The target is a bacterial DUF4102 domain-containing protein.

Target sequence: MPLSDRAIRSAKPKPKPYKISDGEGMFLLVHPNGSKYFRLKYRYAGKERTLALGVFPATTLCDVTDPAGRFSLA

Starting minibinder: HLSNGPIVVLLLEEEEPAKPGEALPSISPEEFVRRMERIMRMMIRDTAEKHGRDPNNVRYFFRPAGAELPREVSPEEFRRILERIGREVAQ

Predicted structure:
Amino acid sequence: MPLSDRAIRSAKPKPKPYKISDGEGMFLLVHPNGSKYFRLKYRYAGKERTLALGVFPATTLCDVTDPAGRFSLA
Amino acid sequence: HLSNGPIVVLLLEEEEPAKPGEALPSISPEEFVRRMERIMRMMIRDTAEKHGRDPNNVRYFFRPAGAELPREVSPEEFRRILERIGREVAQ
């Protein structure tokens, strides 16, 4: 089943990171801290690319100067 | 501490040599952009509602493959980046 807006909004965190796939190379990654990331894999020019889209409220100045820190899954 | 800071949209691009034999689905450039913008709008709205943020106060960042840090981009450049990626996906 393709990822719907409702499925994305309703996905709840679990103790381990997990993903929900639409079977077409698109998936939602759900982090235990509640963060959600949309991810897509595709091929271009003999390379594999992975896109990650995140949306979050900025709560520190670092969130605006170095926002990739919010994507850390370690 | 930013109690009323912007909503951040961050797009990260990673790249590695393609693995043999794997086929990934393709999607038209227009459908890719439409789907990505729909997902982004939904996530912005959800974030604004859950965290009491202004859904019109959004800052966009992009980290291209190979870059160490994301850079801030205008909403117009962010759309052009999505359009470029959509063309790449369609190939």
């Amino acid at each position: 089943m393709p990822l719907s807006d409702r499925a994305i909004r309703s996905a709840k965190p679990k103790p381990k990171p997990y993903k929900i796939s639409d079977g077409e190379g698109m998936f939602l990654l759900v982090h235990p801290n509640g963060s959600k990331y949309f991810r897509l894999k595709y091929r271009y020019a003999g390379k594999e690319r992975t896109l990650a889209l995140g949306v979050f409220p900025a709560t520190t100045l670092c969130d605006v100067t170095d926002p990739a820190g919010r994507f850390s899954l370690a | 501490h930013l109690s009323n800071g912007p909503i951040v949209v961050l797009l990260l691009e990673e790249e590695e040599p393609a693995k043999p034999g794997e086929a990934l689905p393709s999607i038209s450039p227009e459908e890719f952009v439409r789907r990505m913008e729909r997902i982004m709008r939904m996530m912005i709205r959800d974030t604004a509602e859950k965290h009491g943020r202004d859904p019109n106060n959004v800052r966009y960042f992009f980290r291209p493959a190979g870059a160490e840090l994301p850079r801030e981009v205008s909403p117009e450049e962010f759309r052009r980046i999505l359009e470029r990626i959509g063309r790449e996906v369609a190939q």

All structures and binding effects here are computer predictions, not measurements.

Q: Are the binder changes K19Y/R38Q/L69Y tolerated without loss of predicted affinity?

A: Yes, predicted affinity is about unchanged. In a binder loop, Y19 rests against target K41, replacing a backbone hydrogen bond to target R43. Neutral Q38 gives up the salt bridge to target D5, and position 69 only grazes target D66 with either side chain. The lost bonds appear dispensable or compensated, and the starting design remains the parent.

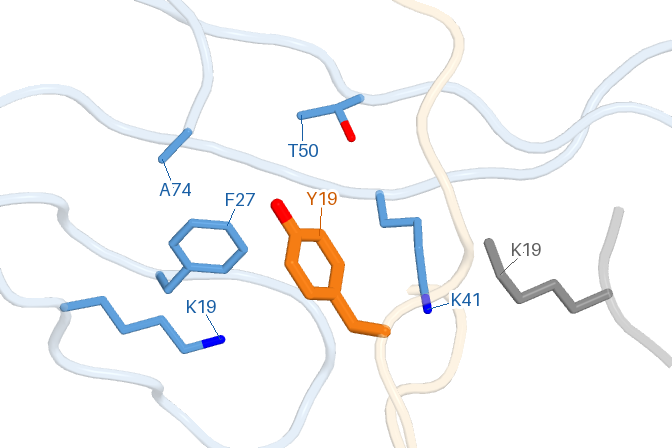
K19Y near target K41 and T50, with the old binder overlaid on the new pose, the old side chain gray, the new one orange and target residues blue. Each close-up shows one of several predicted models, with close polar atoms joined by dashes; the text goes by what most predictions agree on, which may be fewer bonds.

Q: Would the L2M/E15I variant be a stronger or a weaker candidate for binding?

A: Neither; it is predicted to be equivalent. Binder M2 keeps leucine's contacts along target residues A58 to L61. Binder I15 still lies against target K47 and R49 but cannot form glutamate's salt bridges, which suggests that they add little in this pose. Neither change is kept.

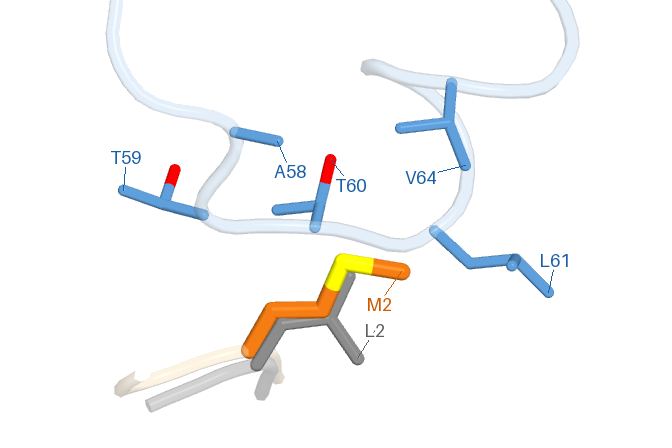
L2M beside target A58, T59, T60 and L61.

Q: Is the F32L/E88S variant expected to keep, gain or lose binding?

A: It is expected to keep it. Binder L32, in the first helix, reaches target L40 as phenylalanine does. In the second helix, the short S88 still touches target Y44 but loses the hydrogen bond to target Y42 and the salt bridge to target R49. These losses carry no evident net cost, and the parent stands.

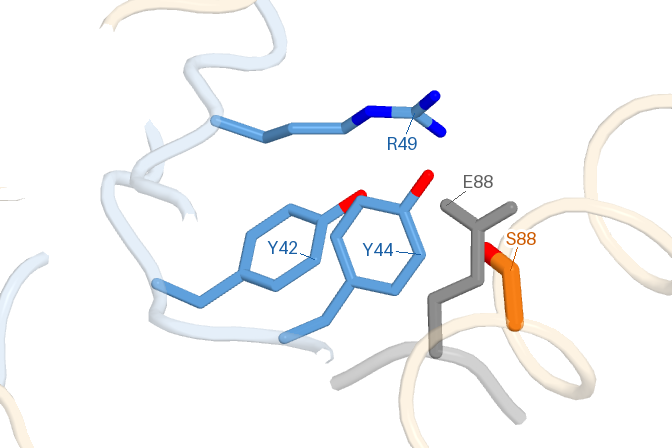
E88S with target Y42, Y44 and R49.

Q: Does L12K/R59G hurt predicted binding?

A: No, predicted binding is essentially unchanged. In the binder's first strand, K12 retains the backbone hydrogen bond to target A52 and the contact with target F71, plausibly because lysine's long carbon chain can stand in for leucine. Binder R59 only brushes target V64, so glycine there has little contact to lose. The changes are set aside.

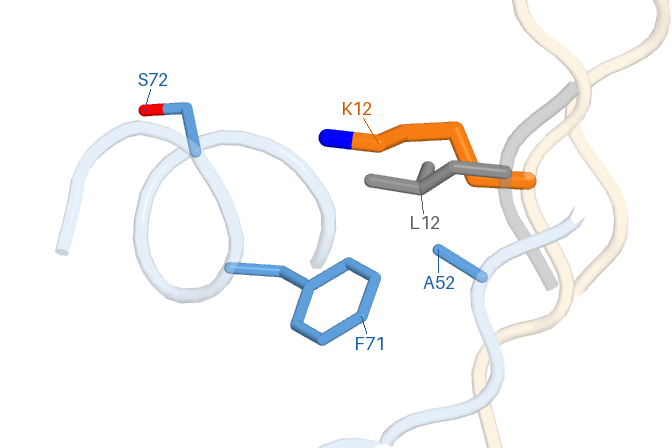
L12K next to target A52, F71 and S72.

Q: Does the L11Y/T47V variant hold on to the target more tightly in the model?

A: Seemingly yes; its predicted grip tightens. Binder L11 lies against target L53, whereas Y11 sits on target A52 and bonds to its backbone. In the first helix, V47 swaps threonine's hydroxyl for a methyl and adds target V55 to its nonpolar neighbours F56 and P57.

The pose shifts and the strand pairing slips by one residue: binder I7, V9 and Y11 take over the backbone bonds to target F56, G54 and A52 from binder V8, L10 and L12. Binder L2 loses much of its contact. The new register may explain the gain, though neither change can be credited alone. This variant becomes the parent.

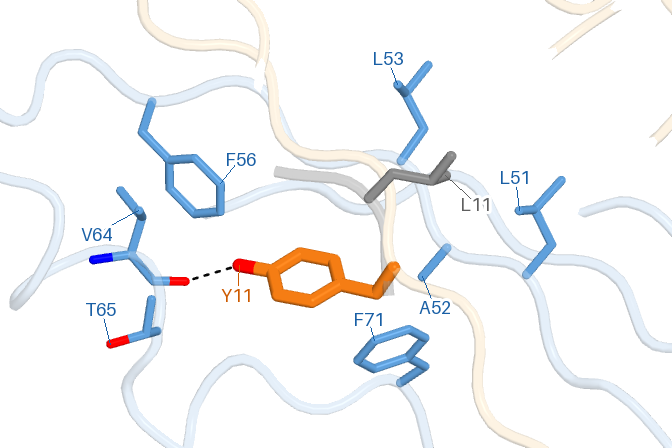
L11Y among target L51, A52, L53, V64 and F71.

Q: What effect does I7V/E13V have on computed affinity?

A: Computed affinity falls sharply. In the parent, binder I7 and E13 make backbone bonds to target F56 and T50, and E13 forms a salt bridge with target R70. Both valines scarcely reach the target, and as the pose moves, binder V9 and Y11 lose their backbone bonds too. Valine usually suits strands, yet here the pairing seems to unzip. The parent is retained.

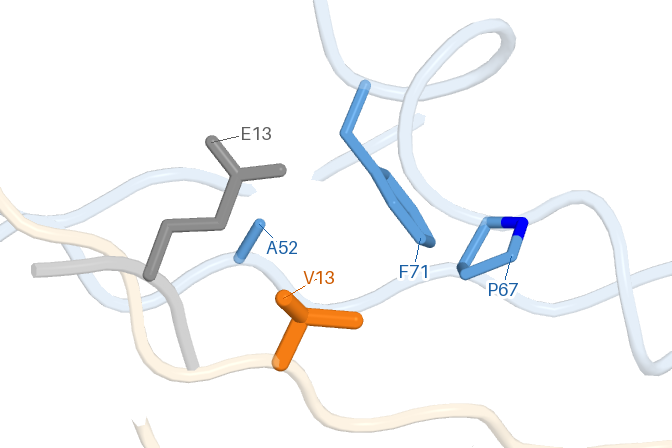
E13V near target A52, P67 and F71, with the old binder overlaid on the new pose.

Q: Is I27R/M42H tolerated without loss of predicted affinity?

A: No, predicted affinity drops. Binder I27 leans on target E24, while R27 makes salt bridges to target D22 and E24. However, binder H42 touches only target R9, leaving methionine's place against target S4, D5 and I8. The pose shifts, and binder I7 and V9 lose their backbone bonds. These losses probably outweigh the new charge pairs, and both changes are dropped.

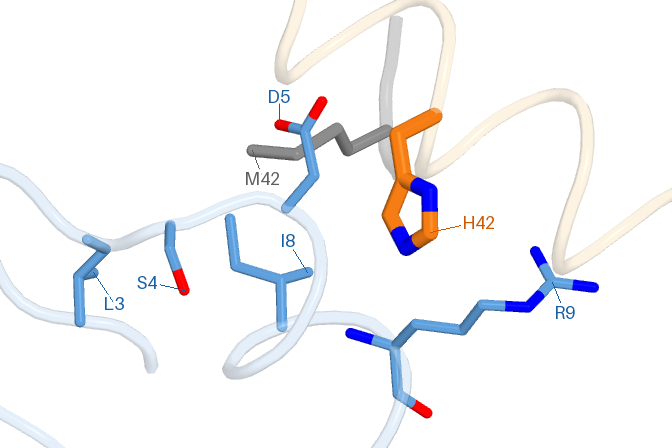
M42H beside target S4, D5, I8 and R9.

Q: Would F78L/I85K make a stronger or a weaker candidate?

A: Weaker, by prediction. Binder F78 hardly meets target L53, and L78 has no lasting contact. Binder I85 nestles against target Y42 and L51, whereas K85 loses both and brings a positive charge near target R49. Lost packing and repulsion are plausible causes, and the shifted pose again breaks the backbone bonds of binder I7 and V9. The parent stays.

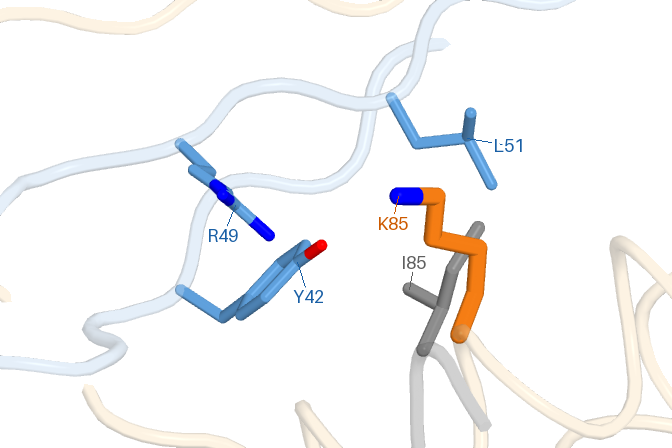
I85K with target Y42, R49 and L51.

Q: Should we expect L12E/E31R to keep, gain or lose binding?

A: It is predicted to gain binding. In the current register, binder L12 faces target Y42, R49 and L51; E12 trades some of that packing for a salt bridge to target R49. Binder E31 has no steady partner, but R31 pairs with target E24, as binder R35 now does too. Each change places an opposite charge beside a charged target residue, so either could contribute. Both pass into the new parent.

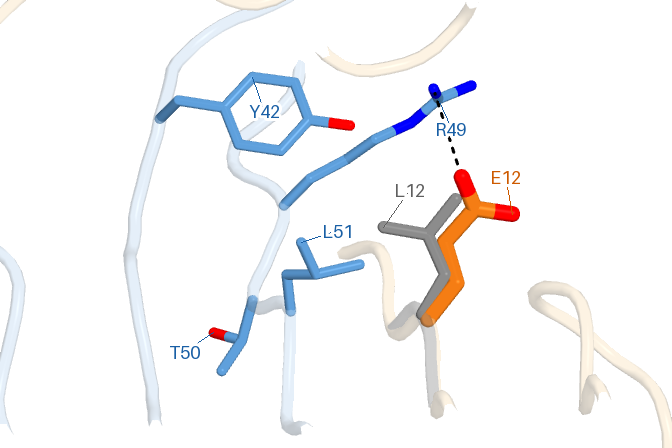
L12E beside target Y42, R49 and L51.

Q: Does Y11L/E12T hurt modelled binding?

A: Yes, modelled binding suffers. Binder Y11 touches target A52 and P67 and hydrogen-bonds to the backbone of target V64, while L11 returns to target L53. Binder T12 loses the salt bridge to target R49 and takes over the backbone bond to target A52. The strand thus slides back toward its starting register, suggesting that tyrosine helps hold the newer one, although it is not tested alone. Neither change is kept.

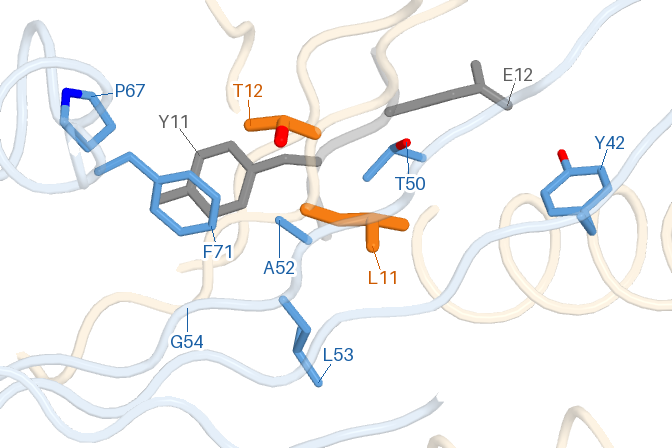
Y11L/E12T with target A52, L53, P67 and F71.

Q: Is the E13V/E16W/E88K variant predicted to hold the target more tightly?

A: Seemingly not; its predicted grip loosens greatly. Binder V13 loses the backbone bond to target T50 and lies against target R49. Binder W16 exchanges a salt bridge with target K47 for a backbone bond to target E48, and K88 turns attraction to target R49 into repulsion. The pose shifts toward the old register. Stripping acids from beside this basic patch is a likely cause, and the parent stands.

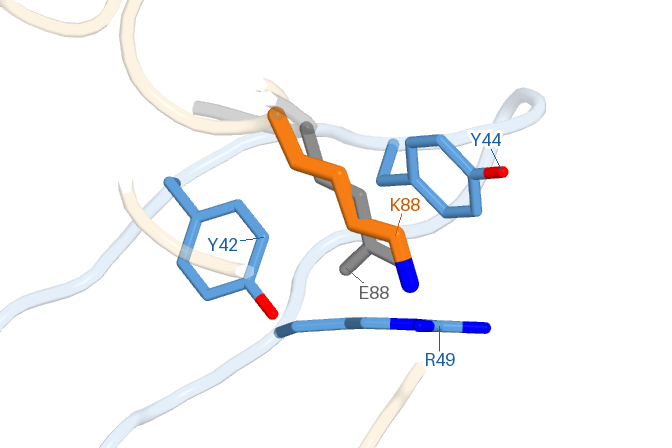
E88K near target Y42, Y44 and R49.

Q: How does V9L/I39L/H51F affect computed affinity?

A: Computed affinity decreases steeply. Binder L9 keeps its backbone bond to target G54 but touches target P67 in place of V64. Binder L39 holds target F38 and loses target L3, while F51 meets target P57 just as histidine does. Binder Y11, F32 and M43 also shed some packing. These modest differences do not readily explain so large a drop. The changes are discarded.

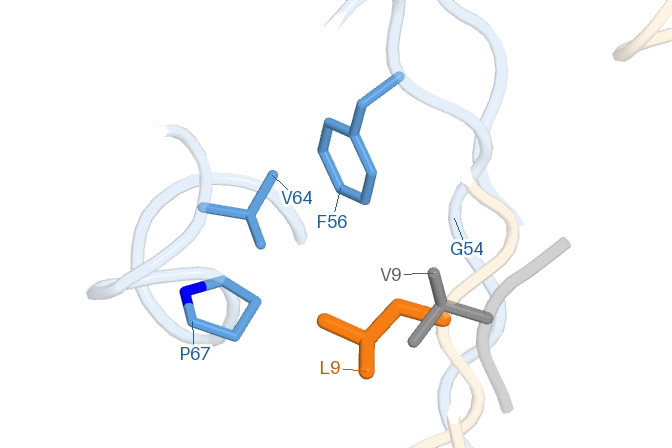
V9L among target G54, F56, V64 and P67.

Q: Is R35K/I39A/R53L tolerated without loss of predicted affinity?

A: Yes, and predicted affinity even improves. Binder K35 keeps arginine's salt bridges to target D22 and E24 and adds a hydrogen bond to the backbone of target G23. The smaller A39 releases target L3 but still touches target F38. Binder L53 stays against target P57 without arginine's hydrogen bond.

Elsewhere, binder V8, M36 and M43 gain contacts with target L53, L51 and F38, respectively. Smaller side chains may let the first helix settle closer, though no change is isolated. All three enter the parent.

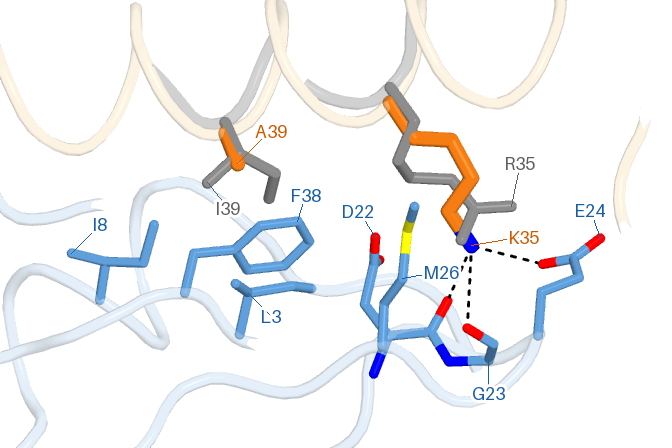
R35K/I39A with target D22, G23, E24, M26 and F38.

Q: Would the E15G/L24E/M36R variant be a stronger or a weaker candidate?

A: Much weaker, the prediction suggests. Flexible G15 loses the binder's backbone bond to target E48, and L24E lifts that loop residue off target Y42 and R43. Binder M36 fits among target M26, F38, L51 and L53, of which R36 retains only M26. A charge probably suits this greasy patch poorly, but all three changes remove contacts. None is carried forward.

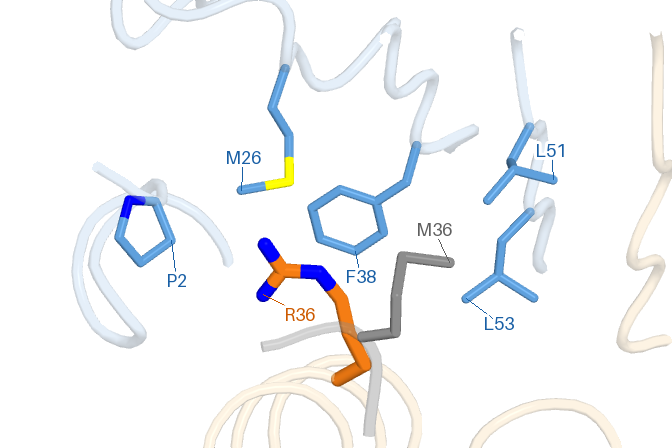
M36R beside target M26, F38, L51 and L53.

Q: Is V9I/E13G expected to keep, gain or lose binding?

A: It is expected to lose some binding. Both binder positions keep their backbone bonds, to target G54 and T50. However, I9 leaves target F56 and V64 for target L61, and G13 loses contact with target F71 while adding a backbone bond to target R49. Binder I7 and V8 lose packing too, so side-chain fit seems to matter even where the pairing survives. The parent is unchanged.

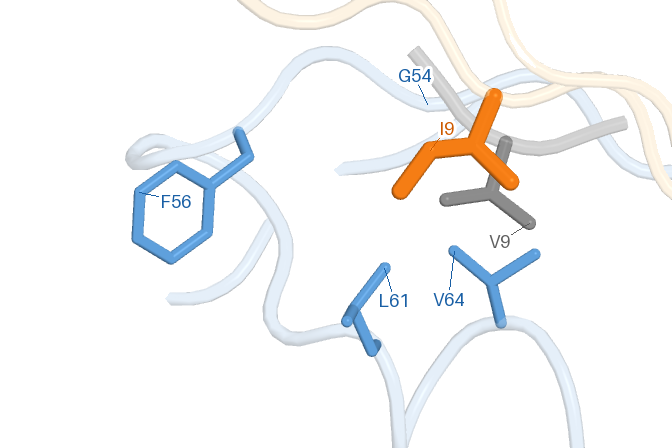
V9I with target G54, F56, L61 and V64.

Q: Does E16D/P17E hurt predicted binding?

A: Yes, it hurts predicted binding badly. The shorter D16 keeps its charge but loses the salt bridge to target K47, bonding instead to the backbone of target E48. Binder P17 rests on target R43 and K47, whereas E17 only skims target E48. Glutamate's reach, proline's rigidity or both may position this binder loop. The parent keeps both residues.

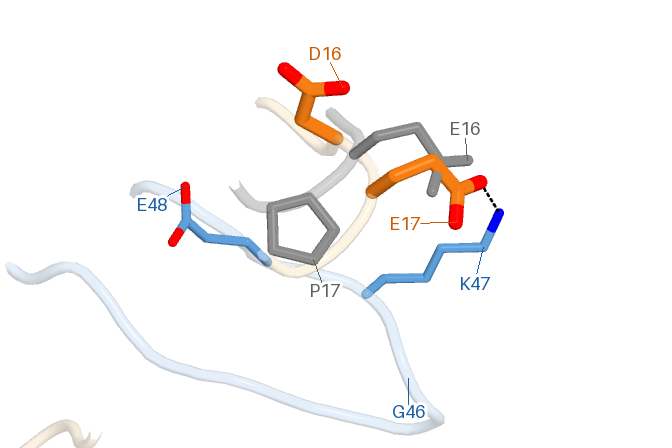
E16D/P17E near target G46, K47 and E48, with the old binder overlaid on the new pose.

Q: Does the E14K/K35F/I85F variant hold on more tightly in the model?

A: Seemingly not; its modelled grip is far looser. Binder K14 loses the salt bridge to target R49 and pairs with the backbone of target T50. Binder F35 lies against target L3, M26 and F38 but forfeits lysine's bonds to target D22, G23 and E24. Bulkier F85 keeps target L51 and loses target Y42. The pose shifts, and the new aromatic contacts apparently cannot replace the lost charge pairs. The parent stays.

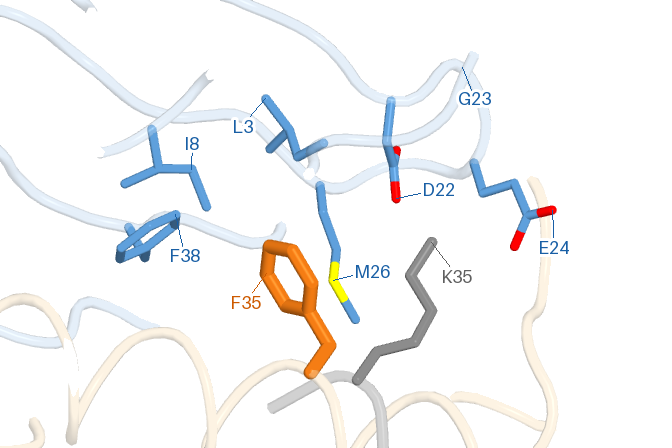
K35F among target L3, D22, E24, M26 and F38.

The best design carries L11Y/T47V, L12E/E31R and R35K/I39A/R53L, and is predicted to bind far better than the start, with a confidently modelled interface.

Final sequence: HLSNGPIVVLYEEEEEPAKPGEALPSISPERFVRKMERAMRMMIRDVAEKHGLDPNNVRYFFRPAGAELPREVSPEEFRRILERIGREVAQ

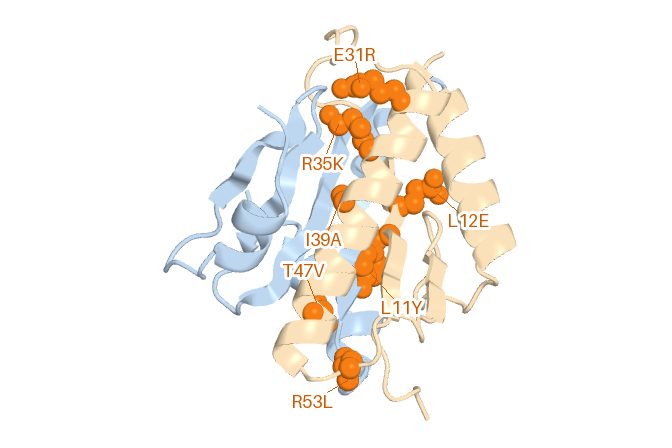
The final complex, with the target pale blue, the binder pale orange and side chains that differ from the start as orange spheres.

Every step combines changes, so the preferences of single positions are inferences. The predictions favor a binder strand whose positions 7, 9, 11, 13 and 15 pair with the backbone of target F56, G54, A52, T50 and E48. That strand does best with isoleucine at 7, valine at 9, tyrosine at 11 and glutamate at 13. Variants with larger side chains at 9, valine at 13, or glycine at 13 or 15 all fare worse.

The predictions also favor matched charges: binder glutamates at 12, 14, 16 and 88 facing target K47 and R49, and binder R31 and K35 facing the acidic patch of target D22 and E24. Salt bridges alone seem insufficient, since some are dispensable in the starting pose and those of binder R27 do not rescue their variant.

Finally, they favor close nonpolar packing: binder M36, M43 and a small A39 around target F38, M42 on target I8, V47 along target V55 to P57, and I85 on target Y42 and L51, with binder P17 and L24 seating the loop. The changes to avoid are those that put charge into the nonpolar contacts at binder 24, 36 or 85, bring lysine near target R49, or remove the positive charge at binder 35.